Side chains at the interface of a minibinder and a SnoaL-like protein

The target was a SnoaL-like domain-containing protein. Its binding site ran across several strands and the neighboring helices and loops, presenting a mix of aliphatic, aromatic and charged side chains along with exposed backbone.

Target sequence: MAAEGVPAAREALLRRMYEVFSTDERDTFVPHCLAPDVDWPNVLDGVRLHGREAVRAYWARQFAAGHPLVRLEALRPDDGDAVVATVRLGMRDAEDDHWAGTVEHVYRFGGDGLVTRMDVRAAASDA

The starting binder was a 69-residue miniprotein with three helices.

Starting sequence: MSERERRQRRMSLLFNANLRAFEEDPEGISFEEFLALGPKTFIVDGETITLSAENFSPLDRMLLAFMNI

All structures and outcomes here are a structural model's predictions, plausible but unchecked by experiment. Each variant was made from the best design so far, the parent, and compared with it. Mutations always refer to the binder.

The first variant was M11F, in helix 1, where the methionine lay against target A100. The model found it about as likely to bind as the parent, so it was not kept. The ring reached target G90 and M91 as well as A100. Elsewhere, binder R61 gained a salt bridge to target D45, while binder N68 lost a hydrogen bond to the backbone of target L44. There seemed to be room for a larger hydrophobe, but no net benefit.

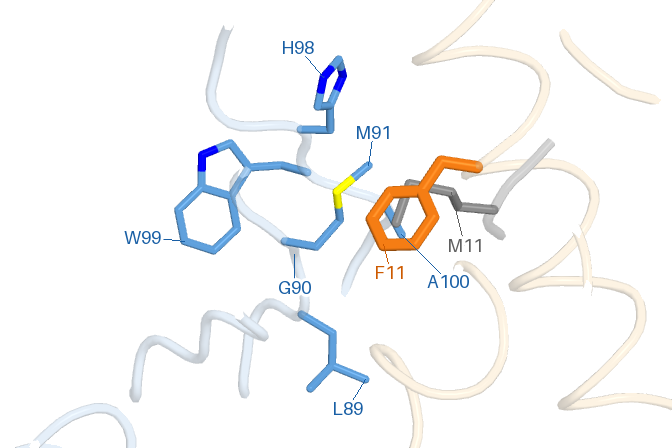
M11F near target G90, M91 and A100, with the old side chain in gray, the new one in orange and target residues in blue. These views use one predicted model apiece and draw its polar contacts as dashes; only those that persist from model to model count as bonds in the text.

S30E and L64A came together. S30, in a loop, grazed target L44 and D45, and L64 in helix 3 rested on that same leucine. The pair made binding less likely in the model, which could not place the binder reliably. A carboxylate near target D45 or the loss of leucine packing could each have been responsible.

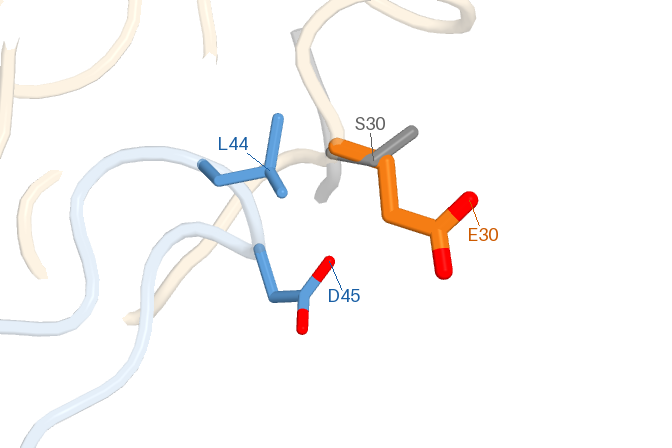
S30E beside target L44 and D45.

Next were M67W and I69V. M67 in helix 3 only brushed target L89 and A100. The terminal I69 nestled among target F21, V70, L89 and H105, its backbone hydrogen-bonded to target W40 and W59. This variant was predicted to be less likely to bind and had no dependable pose. Valine may have underfilled the pocket, or tryptophan may have crowded its edge.

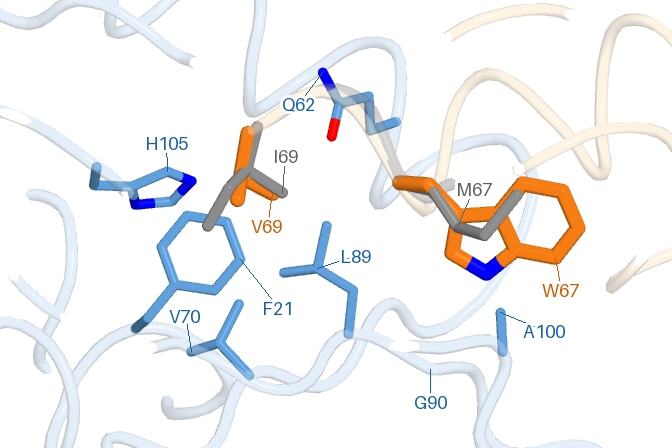
M67W and I69V among target F21, V70, L89, A100 and H105.

F22D replaced a helix 1 ring that lay on target V43 and G46. The modelled chance of binding fell, and no clear pose emerged. Aspartate is short and costly to strip of water, so it was probably a poor cover for this nonpolar patch.

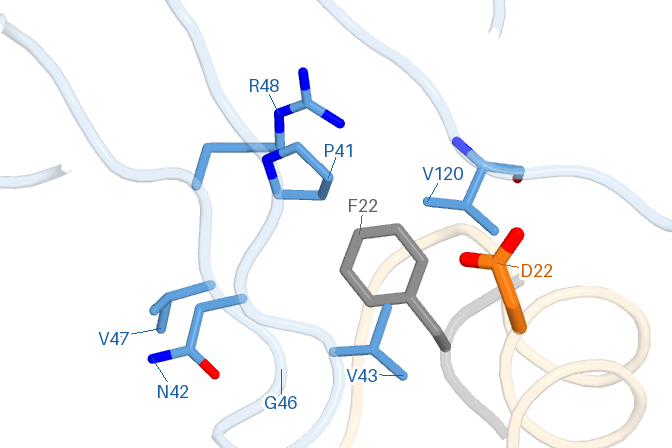
F22D with target P41, V43, G46 and V47.

I29M and N68S changed two loop residues. I29 skimmed target D45 and G46. N68 sat against target V43 and L44, hydrogen-bonding to the L44 backbone and, through its own backbone, to target Y58 and Q62. By the model, this variant was more likely to bind, and it became the parent. M29 stayed peripheral, whereas S68 hydrogen-bonded to the backbones of both V43 and L44 and to Y58, though no longer to Q62. Contacts along helix 1 also rearranged. The compact hydroxyl plausibly fitted these polar groups better than the amide had, but neither mutation was tested alone.

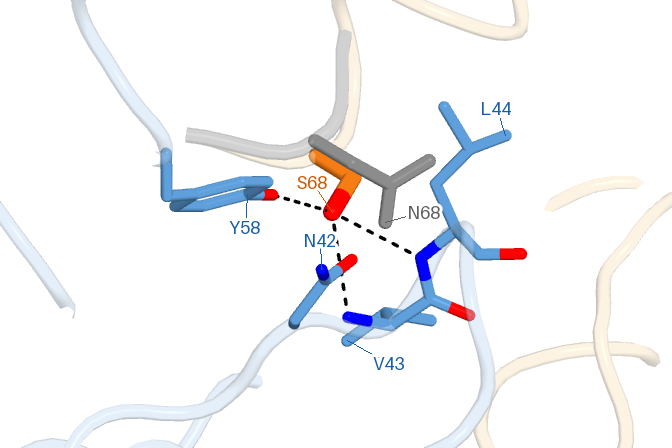
N68S next to target V43, L44 and Y58.

In this parent, L63 of helix 3 packed against target G90, M91, H98 and A100. L63G left the design much less likely to bind, according to the model, and without a trustworthy pose. Glycine removes the whole side chain and also favors helices poorly, so both packing and local structure may have suffered.

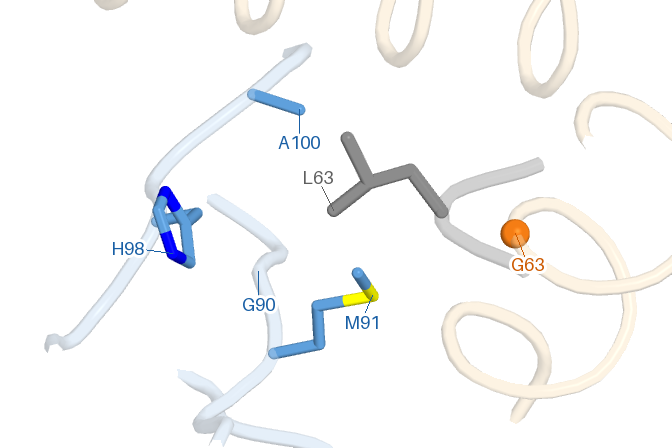
L63G facing target G90, M91, H98 and A100.

F22S returned to the helix 1 phenylalanine, which now covered target P41, V43, G46 and V47. The model rated binding less likely and settled on no firm placement. Since neutral serine fell short just as aspartate had, the common cause was probably loss of the ring's broad hydrophobic face.

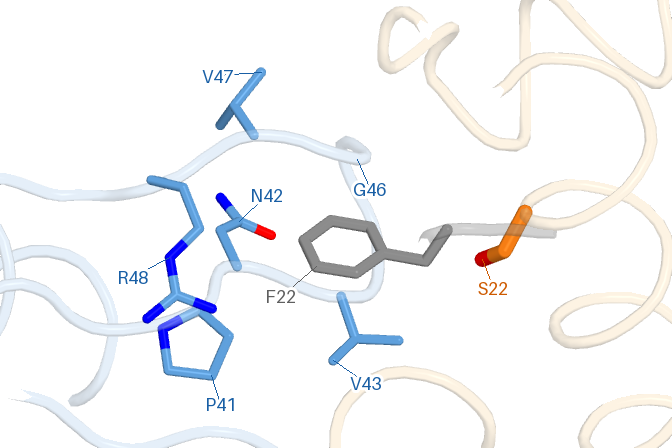
F22S alongside target P41, V43, G46 and V47.

One helical turn away, L19F altered a leucine that touched target V43, V120 and R121. Predicted binding became less likely, and the pose was uncertain. Phenylalanine preserved the hydrophobic character, which suggests that the trouble lay in fitting a larger, flat ring into the leucine's space.

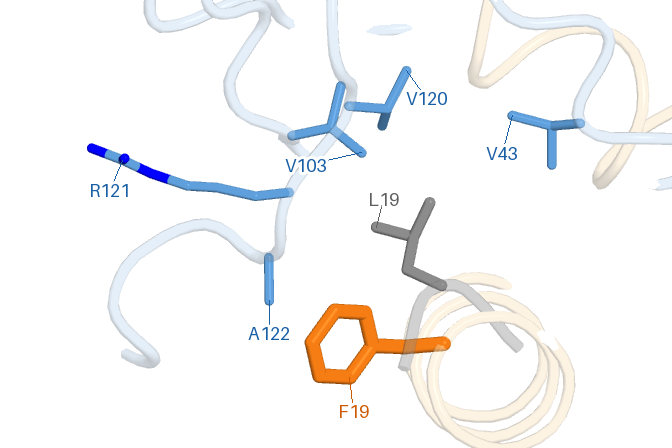
L19F near target V43, V120 and R121.

L19Y changed the same leucine, this time together with F31W in helix 2. F31 leaned on target L44 and shared a backbone hydrogen bond with it. The model judged this variant far less likely to bind and gave no reliable pose. A poor fit for tyrosine would agree with L19F, although the bulkier tryptophan could have contributed too.

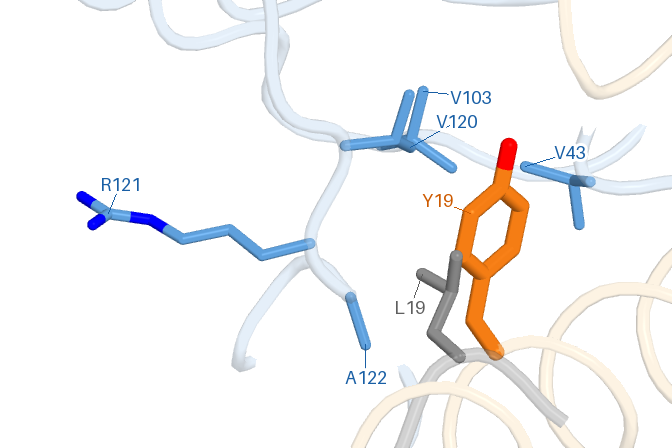
L19Y with target V43, V103, V120 and R121.

F15E put an acid in helix 1 where the ring had contacted target V43 and V103. The variant came out less likely to bind in the prediction. Glutamate still reached V103 but not V43, and binder L19 lost contact with V43 as well. A new salt bridge between binder R7 and target D93 apparently did not make up for setting a charge against a valine surface.

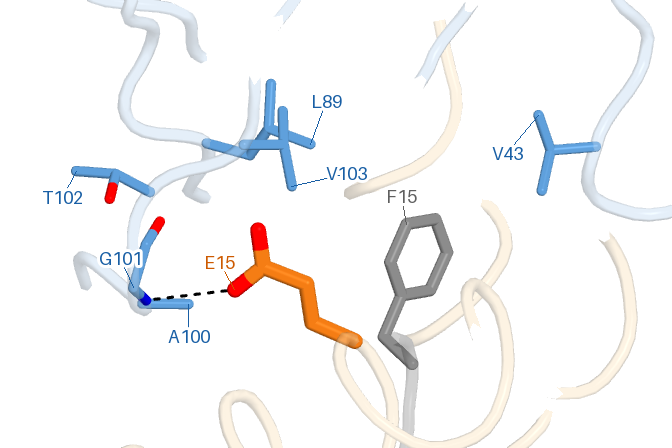
F15E among target V43, L89, A100 and V103.

A65E replaced a helix 3 alanine that rested against target L44. This lowered the computed likelihood of binding. Glutamate kept the L44 contact but found no polar partner, and helix 1 repacked, with binder F15 and L19 both leaving target V43. An uncompensated charge beside a leucine is a reasonable explanation.

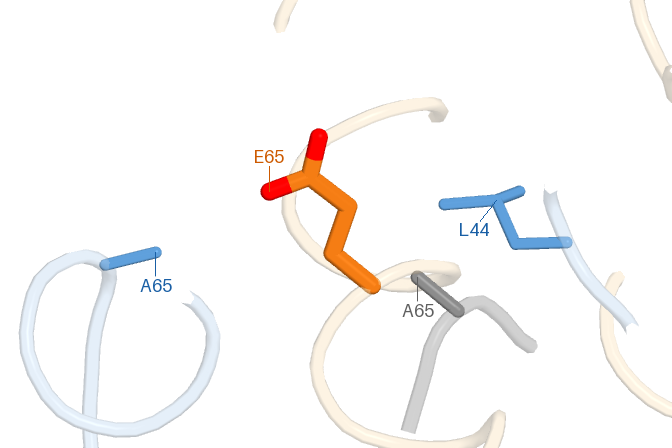
Binder mutation A65E beside target L44 and the target's own A65.

L63I exchanged the leucine lying on target G90, M91, H98 and A100 for its isomer. Binding was much less likely by the model, and no pose could be trusted. Isoleucine branches closer to the backbone, which alters its reach and suits a helix less well. Taken with L63G, this suggested that the position depended on leucine's particular shape.

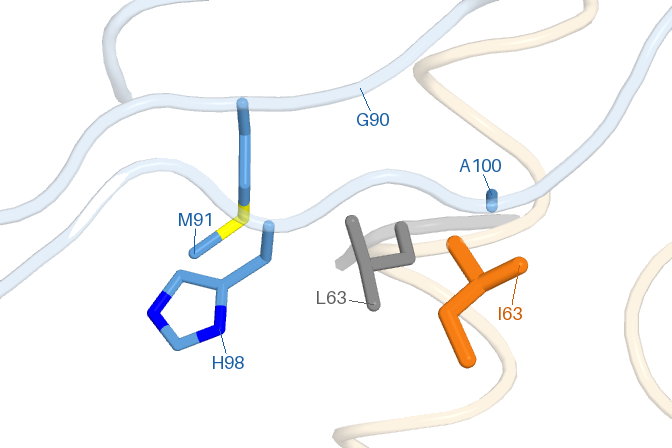
L63I, with the variant laid onto the parent's pose, near target G90, M91, H98 and A100.

D25K reversed the charge of a loop residue that had no stable contact with the target. The model found this variant far more likely to bind, and it was carried forward as the parent. The pose shifted, yet the lysine itself only grazed target V43 and G46. Binder M11 gained packing on target M91 and H98, and binder F15 traded target V43 for L89. These contacts do not readily explain so large an effect. Longer-range electrostatics may have helped, since target D45 adjoins that patch, but the lysine formed no salt bridge to it.

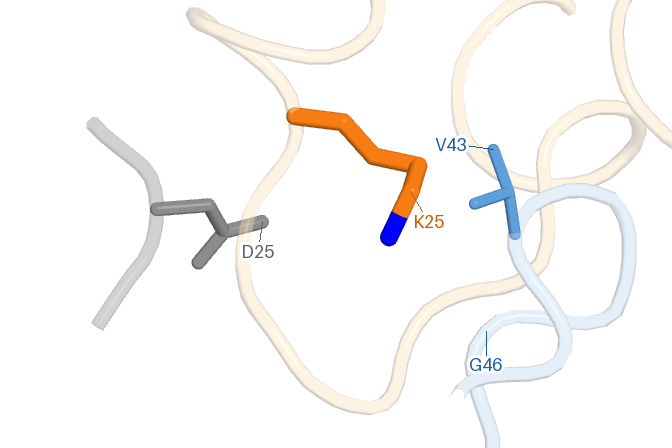
D25K near target V43 and G46, with the old binder laid onto the new pose.

F66M changed a helix 3 ring that touched target Q62, P68 and M91. The predicted likelihood of binding was essentially unchanged, and the parent stayed. Methionine kept M91 and met target L89 and G90 instead of the others, while binder I69 lost contact with target V70. This looked like an even exchange of one nonpolar footing for another.

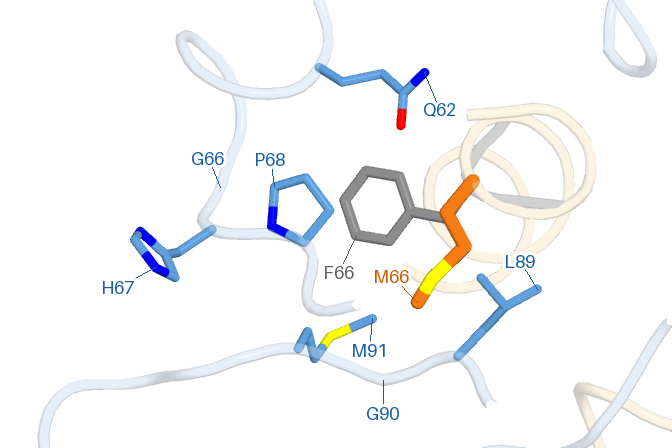
F66M amid target Q62, P68, L89, G90 and M91.

R61F replaced a helix 3 arginine that lay along target L44. In the model, the design became far less likely to bind. The ring kept L44 and added target A65, but elsewhere binder F56 came off L44, binder M67 came off target V43, and binder S68 lost a backbone hydrogen bond to target W40. The arginine may have helped to hold its surroundings in place, in a way that its own target contact did not reveal.

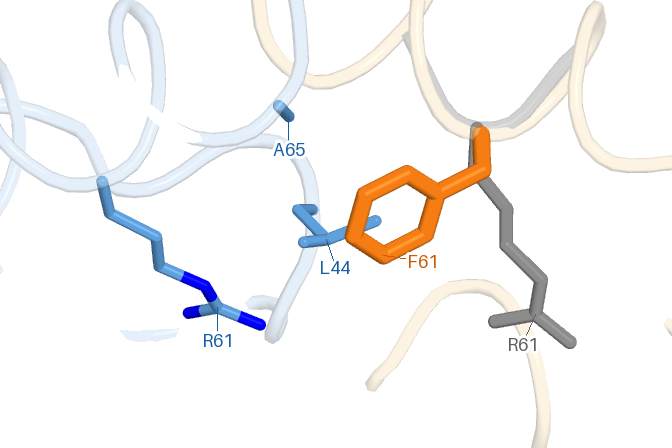
Binder mutation R61F with target L44, R61 and A65.

A65M revisited the helix 3 alanine, whose contact in this parent was a hydrogen bond from its backbone to target Y58. The mutation raised the modelled chance of binding and was kept in a new parent. Methionine retained that bond, added one from its backbone to target Q62, and stretched along target Y58, R61, Q62 and A65. Binder I69 also gained a backbone bond to Q62, though binder S68 gave up its backbone bond to target W40 and its side-chain bond to Y58. A long, uncharged side chain could apparently pack along this target helix, which glutamate had not done in the earlier parent.

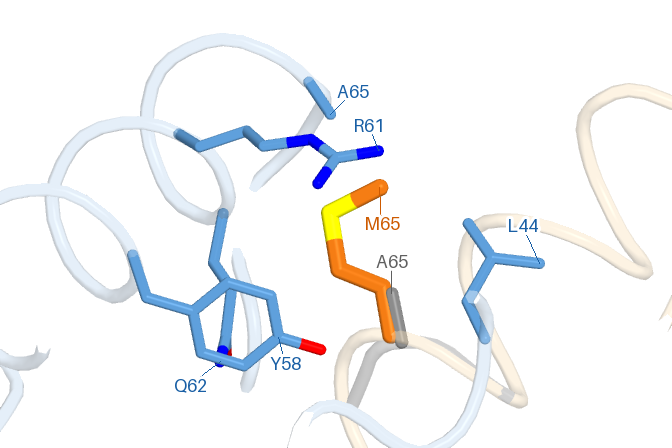
Binder mutation A65M against target Y58, R61, Q62 and A65.

L19A was paired with S30D. By now L19 sat on target V103 and A122, and S30 touched target D45. Together they made binding much less likely, as the model saw it. Alanine scarcely reached A122, aspartate made only glancing contact with target L44, D45 and G46, and binder I69 lost its bond to target Q62. Lost hydrophobic packing and repulsion between the two aspartates were both plausible, and this variant could not separate them.

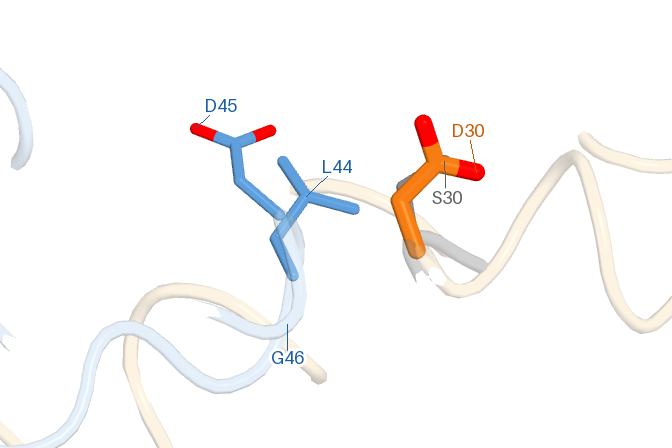
S30D beside target L44, D45 and G46.

F31M changed the helix 2 residue whose backbone hydrogen-bonded to that of target L44. The model rated it neither more nor less likely to bind, so the parent was retained. The bond persisted, although binder M62 lost contact with target A65 and binder I69 lost its bond to target Q62. An interaction made through the main chain presumably tolerated this exchange of hydrophobic side chains.

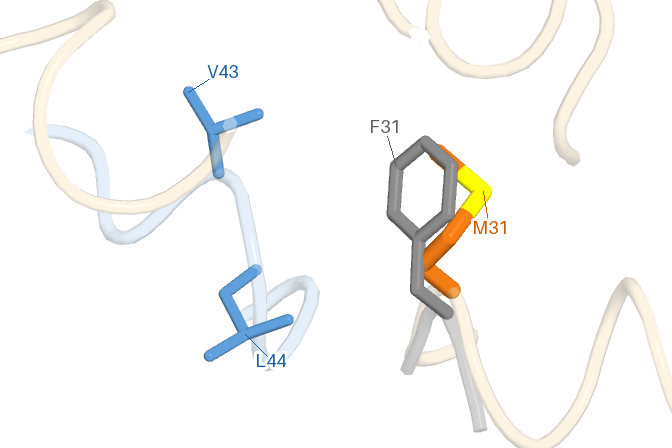
F31M next to target V43 and L44.

The best design overall was therefore the one carrying D25K, I29M, A65M and N68S. By the model it was far more likely to bind than the starting design, and its interface was predicted with confidence.

Final sequence: MSERERRQRRMSLLFNANLRAFEEKPEGMSFEEFLALGPKTFIVDGETITLSAENFSPLDRMLLMFMSI

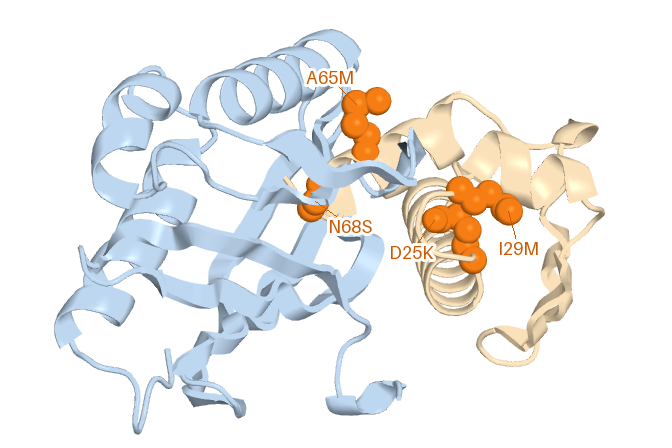
The whole final complex, with the target in pale blue, the binder in pale orange and the side chains that differ from the start as orange spheres.

For this target, the predictions favor a binder with well-fitted hydrophobic faces on helices 1 and 3. On helix 1, that means phenylalanine at 15 over target L89 and V103, leucine at 19 against target V103 and A122, and phenylalanine at 22 on target V43 and V120. On helix 3, it means leucine at 63 against target M91 and a long, uncharged residue such as methionine at 65, along target Y58 and Q62. The best design also tucked its terminal I69 among target Y18, F21, W40, V70 and H105 and used a serine at 68 to hydrogen-bond to target backbone, though neither position was varied alone. At the margins, the predictions prefer lysine to aspartate at 25 and arginine to phenylalanine at 61, while positions 11, 31 and 66 accept either methionine or phenylalanine.

The predictions argue against acids at binder positions 15, 22 and 65, a small polar residue at 22, an aromatic ring at 19, and glycine or isoleucine at 63. An acid at 30, beside target D45, is also suspect, although that evidence came only from paired mutations.